# Substitutions in a minibinder against an ABA4-like protein

The target is an ABA4-like family protein from Prosthecobacter.

Target sequence: MDLYALTFKVLNLAVAPFWLCMVFLPHWKGTQKLMRPLWPIFLICLPYALLNIPYYLTNLPIFARGNFAEITTLFADPHCVALAWIHFLGVDLFVGRWIYFDSRERGYSPWLVAPCLLLTLMVGPTGTCAYLLLRALKAPATPLPTV

Starting minibinder: GRLRYYEYLDDDDDDDDDDDDEEEFLRLYRAERPPNYDKLVIIITALDLIARISMIIIIKNGGGLNEKVSKILVKAAMISMVLSQIIILILSLQ

The two are predicted to dock like this:
């Protein structure tokens, strides 16, 4: 198993507990302890950076030429696909964490927030847009705390 | 004072710590987040959307795009993905 395939499998498994806790156990103290620190997201995003830099540098002539045939061949490369997927895992989790805590601060019902989280997990920006629409249409259920 | 000391030791507070813990935890979360955090998340989402749309257009059209359009879409996807990850990595180190 090459390094890209290993990273892909490990990160898909690594994000699952985060999403399960946010969607199904939003009030559990364990969820809040799990989601509060940013170092797990750093560890999920770091492999993308470490693999993408050498991949980009190796293929830099292809990107610089901008030849359509060469670029479409690159997008068929399983390593390029794995990198794109790993990227989305990290970004989606980061945005999901924001949705989770922003919704907890605003006192929104978990079952209004859960669809937004699931959309973020499945299609990324669609979930963020759904949550921002929810915020635009619904005042905070509890007053936002002051400092 | 001393008069309240032994009452305090015998006083069993009716604690429901779950609500108090969440509020304190959210206070700590709010204190640690950088300024303009909502704006940064929106920027990350916009970059992610640009990357995903660019990749879908390239894949869906296969070889049917002219080279100028294809070059623009590839650069948009790459730059968007790199920028969003740089932002997330920087925020994650703080």

All structures and binding outcomes described here are computed predictions, not measurements.

## I88S+S92R

On the binder's third helix, Ile88 rests against the target's Val91 and Phe94, and Ser92 against its Phe42. What happens when they become serine and arginine?

Computed binding goes down sharply, and the starting design remains the running best. The complex cannot be modelled reliably, so there are no new contacts to inspect. Removing a hydrophobic side chain and placing a bulky charge beside a phenylalanine could each be costly.

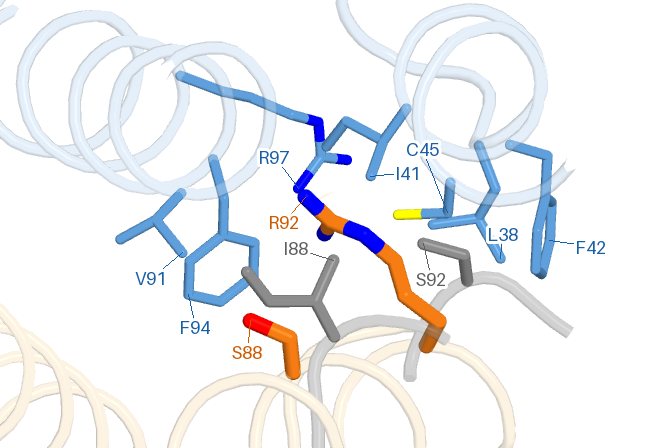
I88S+S92R near the target's Phe42, Val91 and Phe94, with old side chains in gray, new ones in orange and target residues in blue. In every panel, a dashed line is a polar contact in that particular model; the description keeps to bonds found in a majority of the models.

## I44Q+S84R+I88V

The binder's Ile44 and Ile88 both touch the target's Phe94. Ile88 also meets target Val91, while binder Ser84 grazes that valine and His87. How do glutamine at 44, arginine at 84 and valine at 88 fare?

Computed binding goes down. Arg84 forms a hydrogen bond with target His87 and a salt bridge with Asp92, and Val88 keeps its predecessor's partners, but Gln44 leaves Phe94. The new polar contacts may not repay the lost hydrophobic packing.

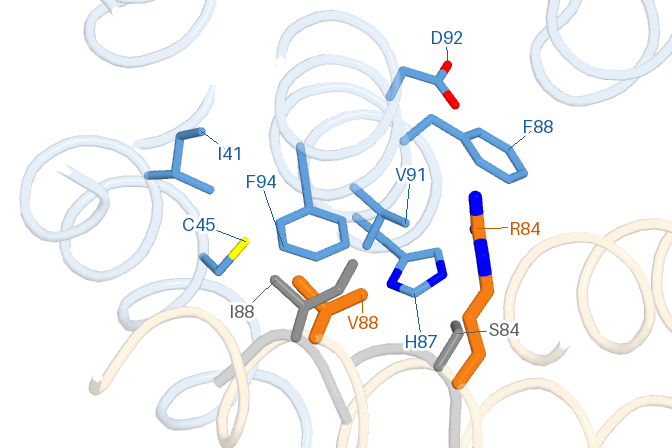
S84R+I88V beside the target's His87, Val91, Asp92 and Phe94.

## T45Y+V82N

Thr45, on the binder's second helix, sits against target Pro125 and hydrogen-bonds to Thr128, whereas binder Val82 has no regular partner. What do tyrosine and asparagine do here?

Computed binding holds level, and neither substitution is kept. Tyr45 touches the same residues without the hydrogen bond, while Asn82 bonds to the target's Tyr48 and Asn52. Gains and losses may cancel, or these bonds may be worth little more than the bonds to water they replace.

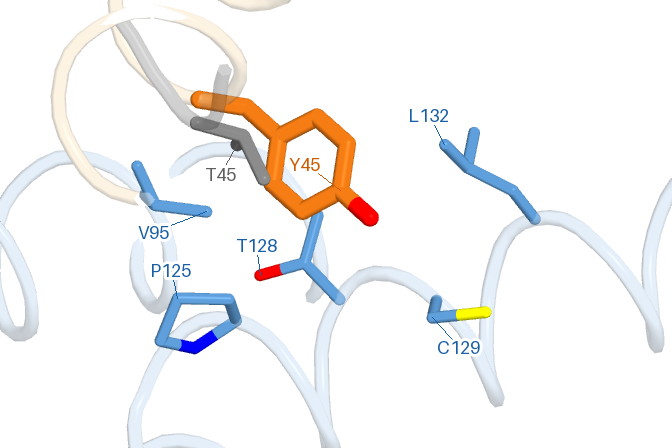
T45Y next to the target's Pro125 and Thr128.

## D17T+K71Y+Q85M

The binder's Gln85 lies among target Cys45, Tyr48 and His87, hydrogen-bonding to the last. What if it becomes methionine, while binder Lys71, against target Gly66, becomes tyrosine and the unengaged Asp17 becomes threonine?

There is no real change in computed binding, so the starting design stays. Thr17 remains unengaged, and Tyr71 only brushes Gly66. Met85 keeps glutamine's neighbours without its hydrogen bonds, but the binder's Ser84 and Met81 backbone now bond to His87, which may compensate.

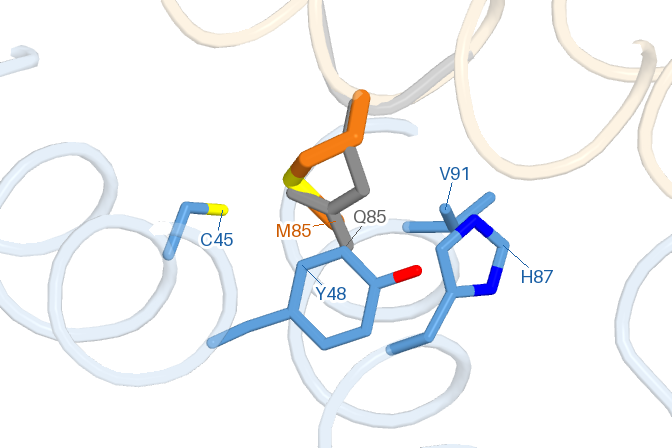
Q85M among the target's Cys45, Tyr48 and His87.

## G63F+V74Y

Gly63, in a binder loop, skims the target's Phe68, and binder Val74 nestles against target Phe63, Ile71 and Phe75. Do aromatic rings at both positions make a difference?

Computed binding stays about where it was, and the pair is dropped. Neither ring finds a new partner, and the binder's Met78 loses touch with target Tyr56 and Phe63. The added bulk seems to rearrange the packing without improving it.

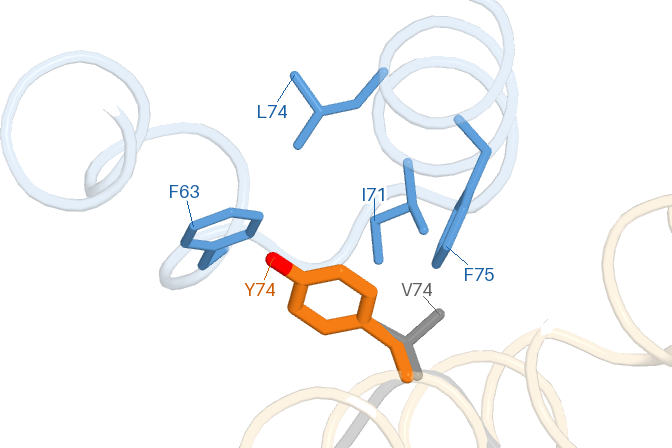
V74Y against the target's Phe63, Ile71 and Phe75.

## T45V+Q85H

The binder's Thr45 hydrogen-bonds to target Thr128, and its Gln85 to target His87, both in largely nonpolar surroundings. What comes of valine and histidine in their places?

Computed binding goes up, making this the running best. Val45 gives up the hydrogen bond, holds on to target Pro125 and Thr128, and adds Val95. His85 keeps glutamine's neighbours and a bond to His87, and also bonds to the backbone of target Cys45. Valine plausibly suits the oily patch while preserving threonine's shape, and histidine may hold its polar atoms in place more rigidly than glutamine. Either substitution could carry the gain.

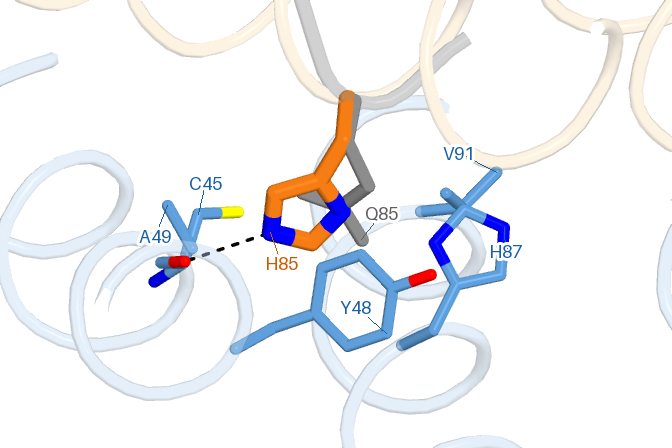
Q85H with the target's Cys45, Tyr48 and His87.

## P34Y+L49Q

In the running best, Pro34 in the loop after the first helix touches target Leu38, and Leu49 on the second helix leans on target Pro125. How does the design respond to tyrosine and glutamine?

Computed binding falls a long way. Tyr34 finds no lasting contact, although Gln49 still reaches Pro125. Losing proline may loosen the loop, and a polar amide is probably a poorer match than leucine for the target's proline ring.

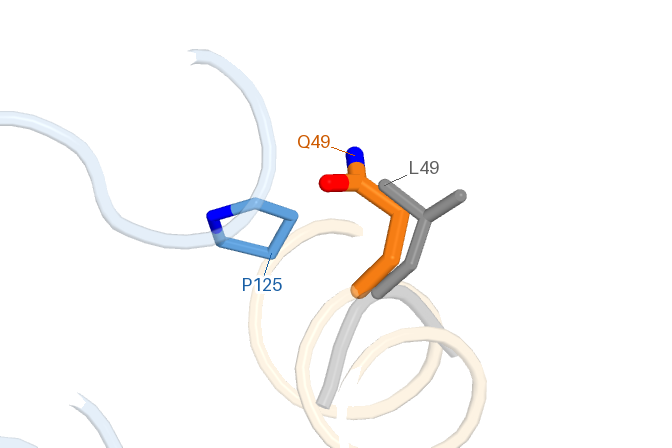
L49Q beside the target's Pro125.

## I44F+L89F

Binder Ile44 contacts the target's Phe94, and binder Leu89 its Phe42 and Cys45. What if both become phenylalanine?

The result is a large drop in computed binding. Phe44 reaches target Val91 and Val95 as well as Phe94, but Phe89 loses Cys45, and the binder's Tyr37 and Val41 come away from Phe94. The rigid rings may crowd neighbours that already fit.

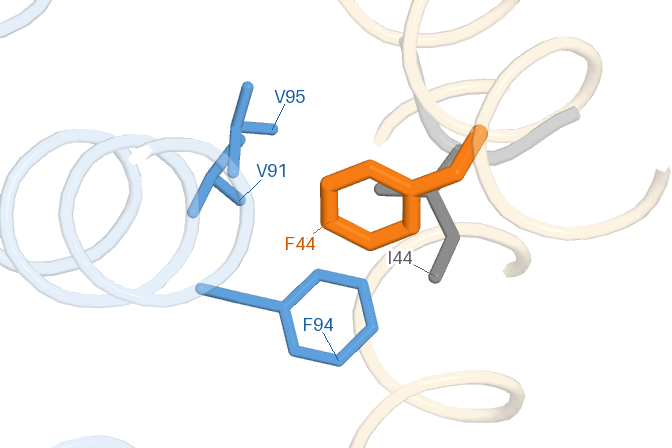
I44F among the target's Val91, Phe94 and Val95.

## D21F+F25I+K75N

On the binder's first helix, Asp21 forms a salt bridge with target Lys29, and Phe25 lies along target Gln32 and Lys33. Lys75, on the third helix, has no consistent partner. Where do phenylalanine, isoleucine and asparagine, respectively, take the design?

Computed binding goes up, and all three substitutions join the running best. Phe21 spreads across Lys29, Gln32 and Lys33, while Ile25 meets the target's Gln32, Arg36 and Phe101. Asn75 touches target Phe63 and hydrogen-bonds to its backbone, and binder Glu32 gains a salt bridge with target Arg97. Long polar side chains have hydrocarbon stems, which may give Phe21 a good surface to lie on, though no single substitution can be credited.

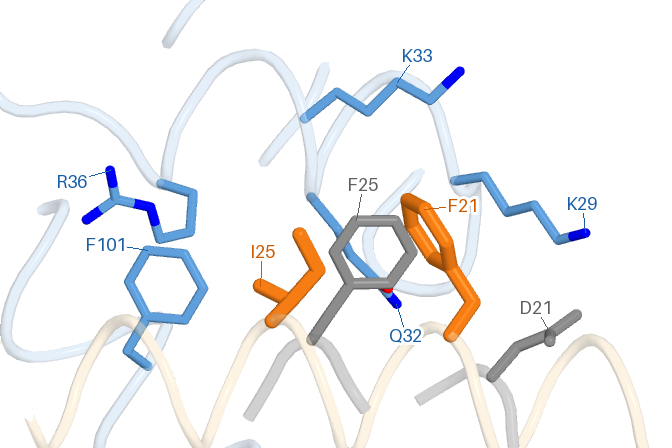
D21F+F25I along the target's Lys29, Gln32, Lys33, Arg36 and Phe101.

## I25T+L28A+I53V

The binder's new Ile25 shares target Arg36 with its Leu28, while its Ile53 makes no persistent contact. Does shrinking all three matter?

Computed binding hardly moves, and the running best stands. Thr25 keeps target Arg36 and Phe101 but loses Gln32, Ala28 still reaches Arg36, and Val53 stays out of contact. This stretch appears to tolerate smaller side chains.

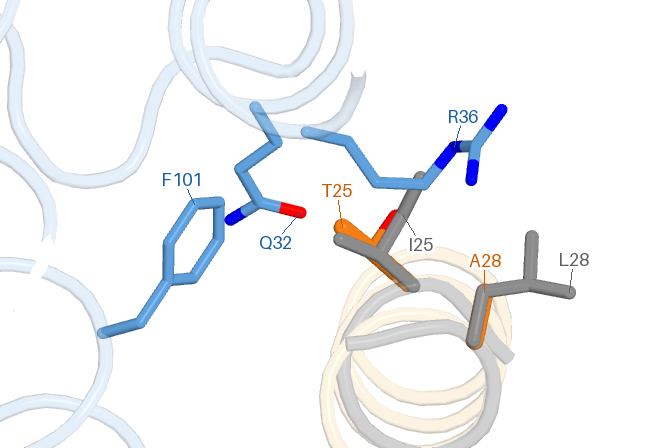
I25T+L28A near the target's Gln32, Arg36 and Phe101.

## R30W+S92L

Binder Arg30 pairs its charge with the target's Glu105 and touches Pro145, while binder Ser92 sits by target Phe42. What is the effect of tryptophan and leucine?

Computed binding goes down steeply. Trp30 hydrogen-bonds to Glu105 but cannot form a salt bridge. Leu92 adds target Leu38, yet along the same helix His85 loses its bond to target Cys45, and Met81 parts from target Tyr48. Both the missing charge pair and a nudged third helix could contribute.

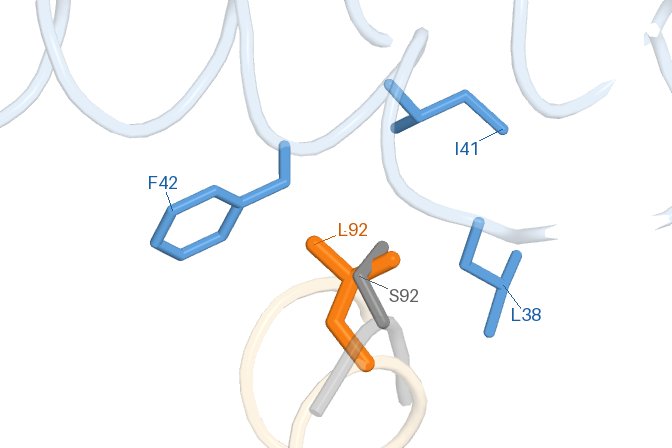
S92L by the target's Leu38, Ile41 and Phe42.

## V45I+R52M+L93I

The binder's Arg52 lies against target Phe88 and Pro125 and forms a salt bridge with Asp92. What follows if it becomes methionine, with isoleucine replacing both Val45, by target Val95, Pro125 and Thr128, and Leu93, by target Phe42?

Together they bring computed binding down. Met52 preserves the packing but not the salt bridge, Ile45 loses Pro125, and Ile93 stays on Phe42. The lost charge is a reasonable suspect, since Arg52 may also ease repulsion between binder Asp48 and target Asp92.

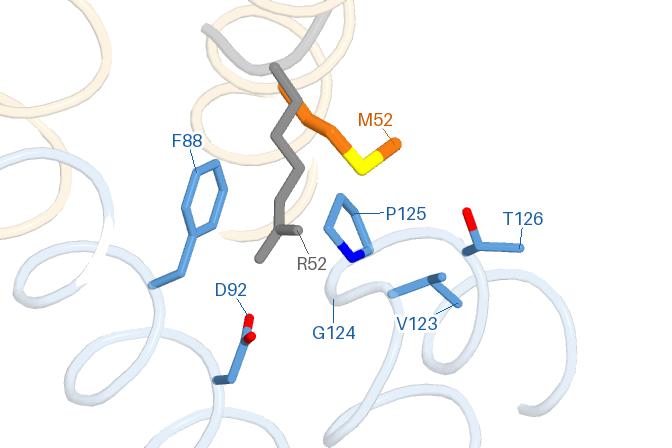
R52M near the target's Phe88, Asp92 and Pro125.

## E22Y+H85R

Binder Glu22 touches the target's Gln32 and makes a salt bridge with its Arg104, while binder His85 links target Cys45 and His87 through hydrogen bonds. How do tyrosine and arginine compare?

Computed binding ends up far lower. Tyr22 trades the salt bridge for a bond to the Arg104 backbone. Arg85 bonds to His87 but no longer to Cys45, and it brings a full charge into a mostly nonpolar site. Either change could account for the decline.

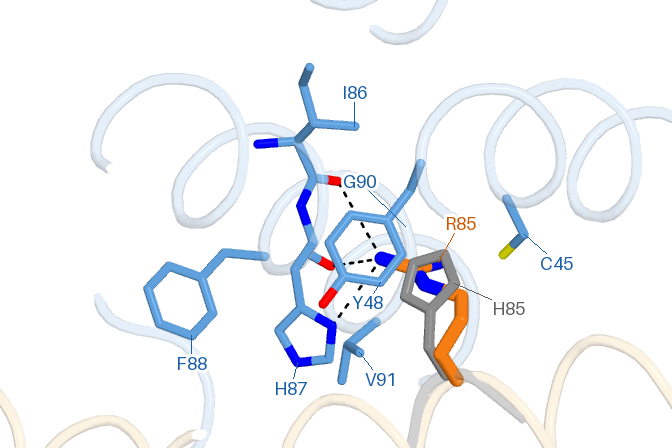
H85R among the target's Cys45, Tyr48 and His87.

## L28G+Y29R+R30I

In the binder's first helix, Leu28 meets target Arg36, Tyr29 meets target Arg97 and Phe101, and Arg30 meets target Glu105 and Pro145. What happens when this run becomes glycine, arginine and isoleucine?

Computed binding drops heavily. Gly28 and Arg29 make no stable contacts, and Ile30 bonds through its backbone to Arg36. The helix seems to shift, with binder Asp18 and Phe21 both leaving target Lys29. Glycine may destabilize it, and Arg29 may be repelled by the target's arginines.

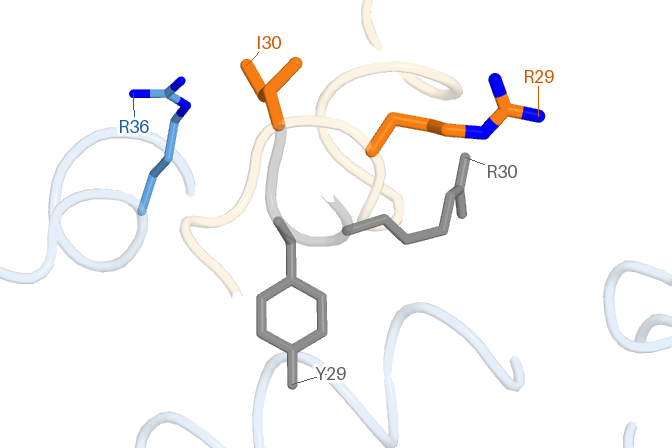
Y29R+R30I near the target's Arg36, with the old binder laid onto the new pose.

## K71P+S92M

Toward opposite ends of the binder's third helix, Lys71 touches target Gly66 and bonds to the Ala64 backbone, and Ser92 abuts target Phe42. What do proline and methionine bring?

Computed binding goes down by a wide margin. Pro71 keeps Gly66 but loses the hydrogen bond. Met92 reaches target Leu38, Ile41 and Phe42, while binder Leu93 loses Phe42 and binder Met81 loses target Tyr48. Proline may strain the helix, and bulk at 92 may lever it out of place.

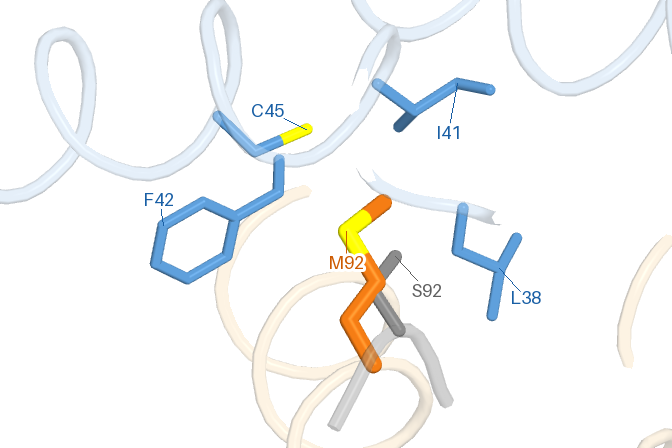
S92M against the target's Leu38, Ile41 and Phe42.

## N75K+S92L

Binder Asn75 bonds to the backbone of target Phe63. What if it reverts to lysine while Ser92, beside target Phe42, becomes leucine?

Computed binding declines. Lys75 has no regular partner, and although Leu92 again adds target Leu38, binder Met81 again leaves target Tyr48. That loss recurs with both leucine and methionine at 92, suggesting that larger residues disturb the helix's seating, though position 92 never changes alone.

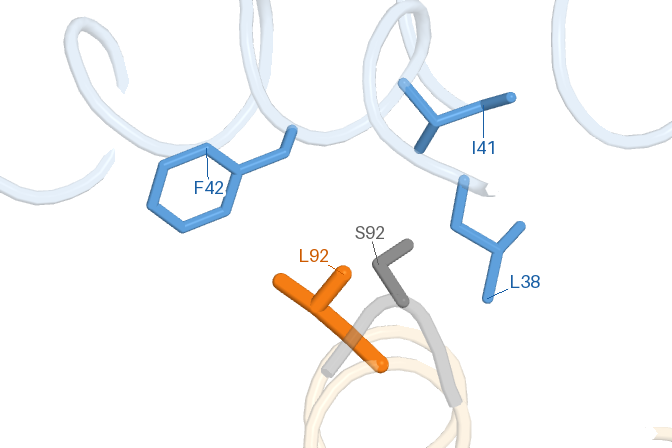
S92L beside the target's Leu38 and Phe42.

## L28A+K71S+V74A

The binder's Leu28 touches target Arg36, its Lys71 target Ala64 and Gly66, and its Val74 target Phe63, Ile71 and Phe75. How does trimming them to alanine, serine and alanine play out?

Computed binding is essentially unchanged, and the running best stays. Ala28 keeps Arg36, Ser71 bonds to the Phe63 backbone, and Ala74 loses only Phe75. New hydrogen bonds, from binder Asp48 to target His87 and binder Asn75 to target Tyr56, may offset the reduced packing.

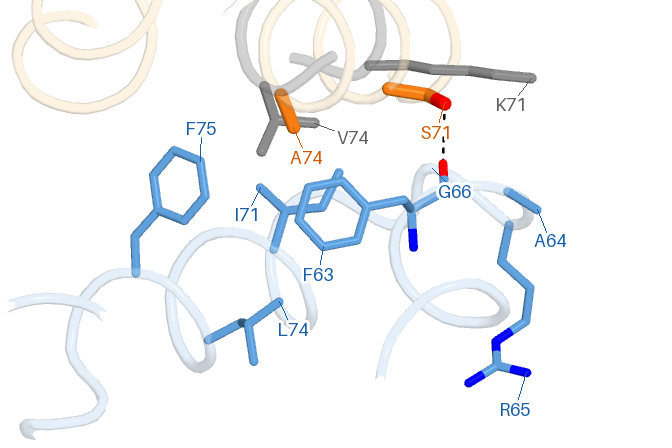
K71S+V74A near the target's Phe63, Ala64, Ile71 and Phe75.

## The overall best: D21F+F25I+T45V+K75N+Q85H

With these five substitutions, computed binding is far above that of the starting design, and the interface is predicted with confidence.

Final sequence: GRLRYYEYLDDDDDDDDDDDFEEEILRLYRAERPPNYDKLVIIIVALDLIARISMIIIIKNGGGLNEKVSKILVNAAMISMVLSHIIILILSLQ

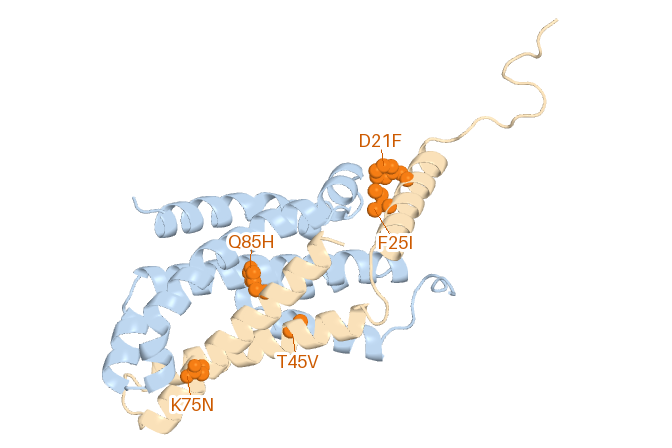
The whole final complex, with the target pale blue, the binder pale orange and side chains that differ from the start as orange spheres.

## What this target wants from a binder

Because the substitutions come in groups, preferences at single positions are inferences. The predictions favor medium-sized aliphatic side chains at binder positions 44, 45, 49, 88 and 89, covering the target's Phe42, Val91, Phe94, Val95 and Pro125. They also favor neutral residues that can hydrogen-bond to the target's backbone, namely histidine at 85 and asparagine at 75.

On the binder's first helix, the favored arrangement has aromatic rings at 21 and 29 and isoleucine at 25, followed by proline at 34 in the loop. Charge pairs appear worth preserving: binder Glu22 with target Arg104, binder Arg30 with target Glu105, and binder Arg52 with target Asp92.

Binder positions 25, 28, 71 and 74 accept smaller residues, although designs with glycine at 28 or proline at 71 fare badly. The predictions also discourage phenylalanine at 44 and 89, polar residues at 44, 49 and 88, arginine at 29 and 85, and large replacements for Ser92, even where those add contacts of their own.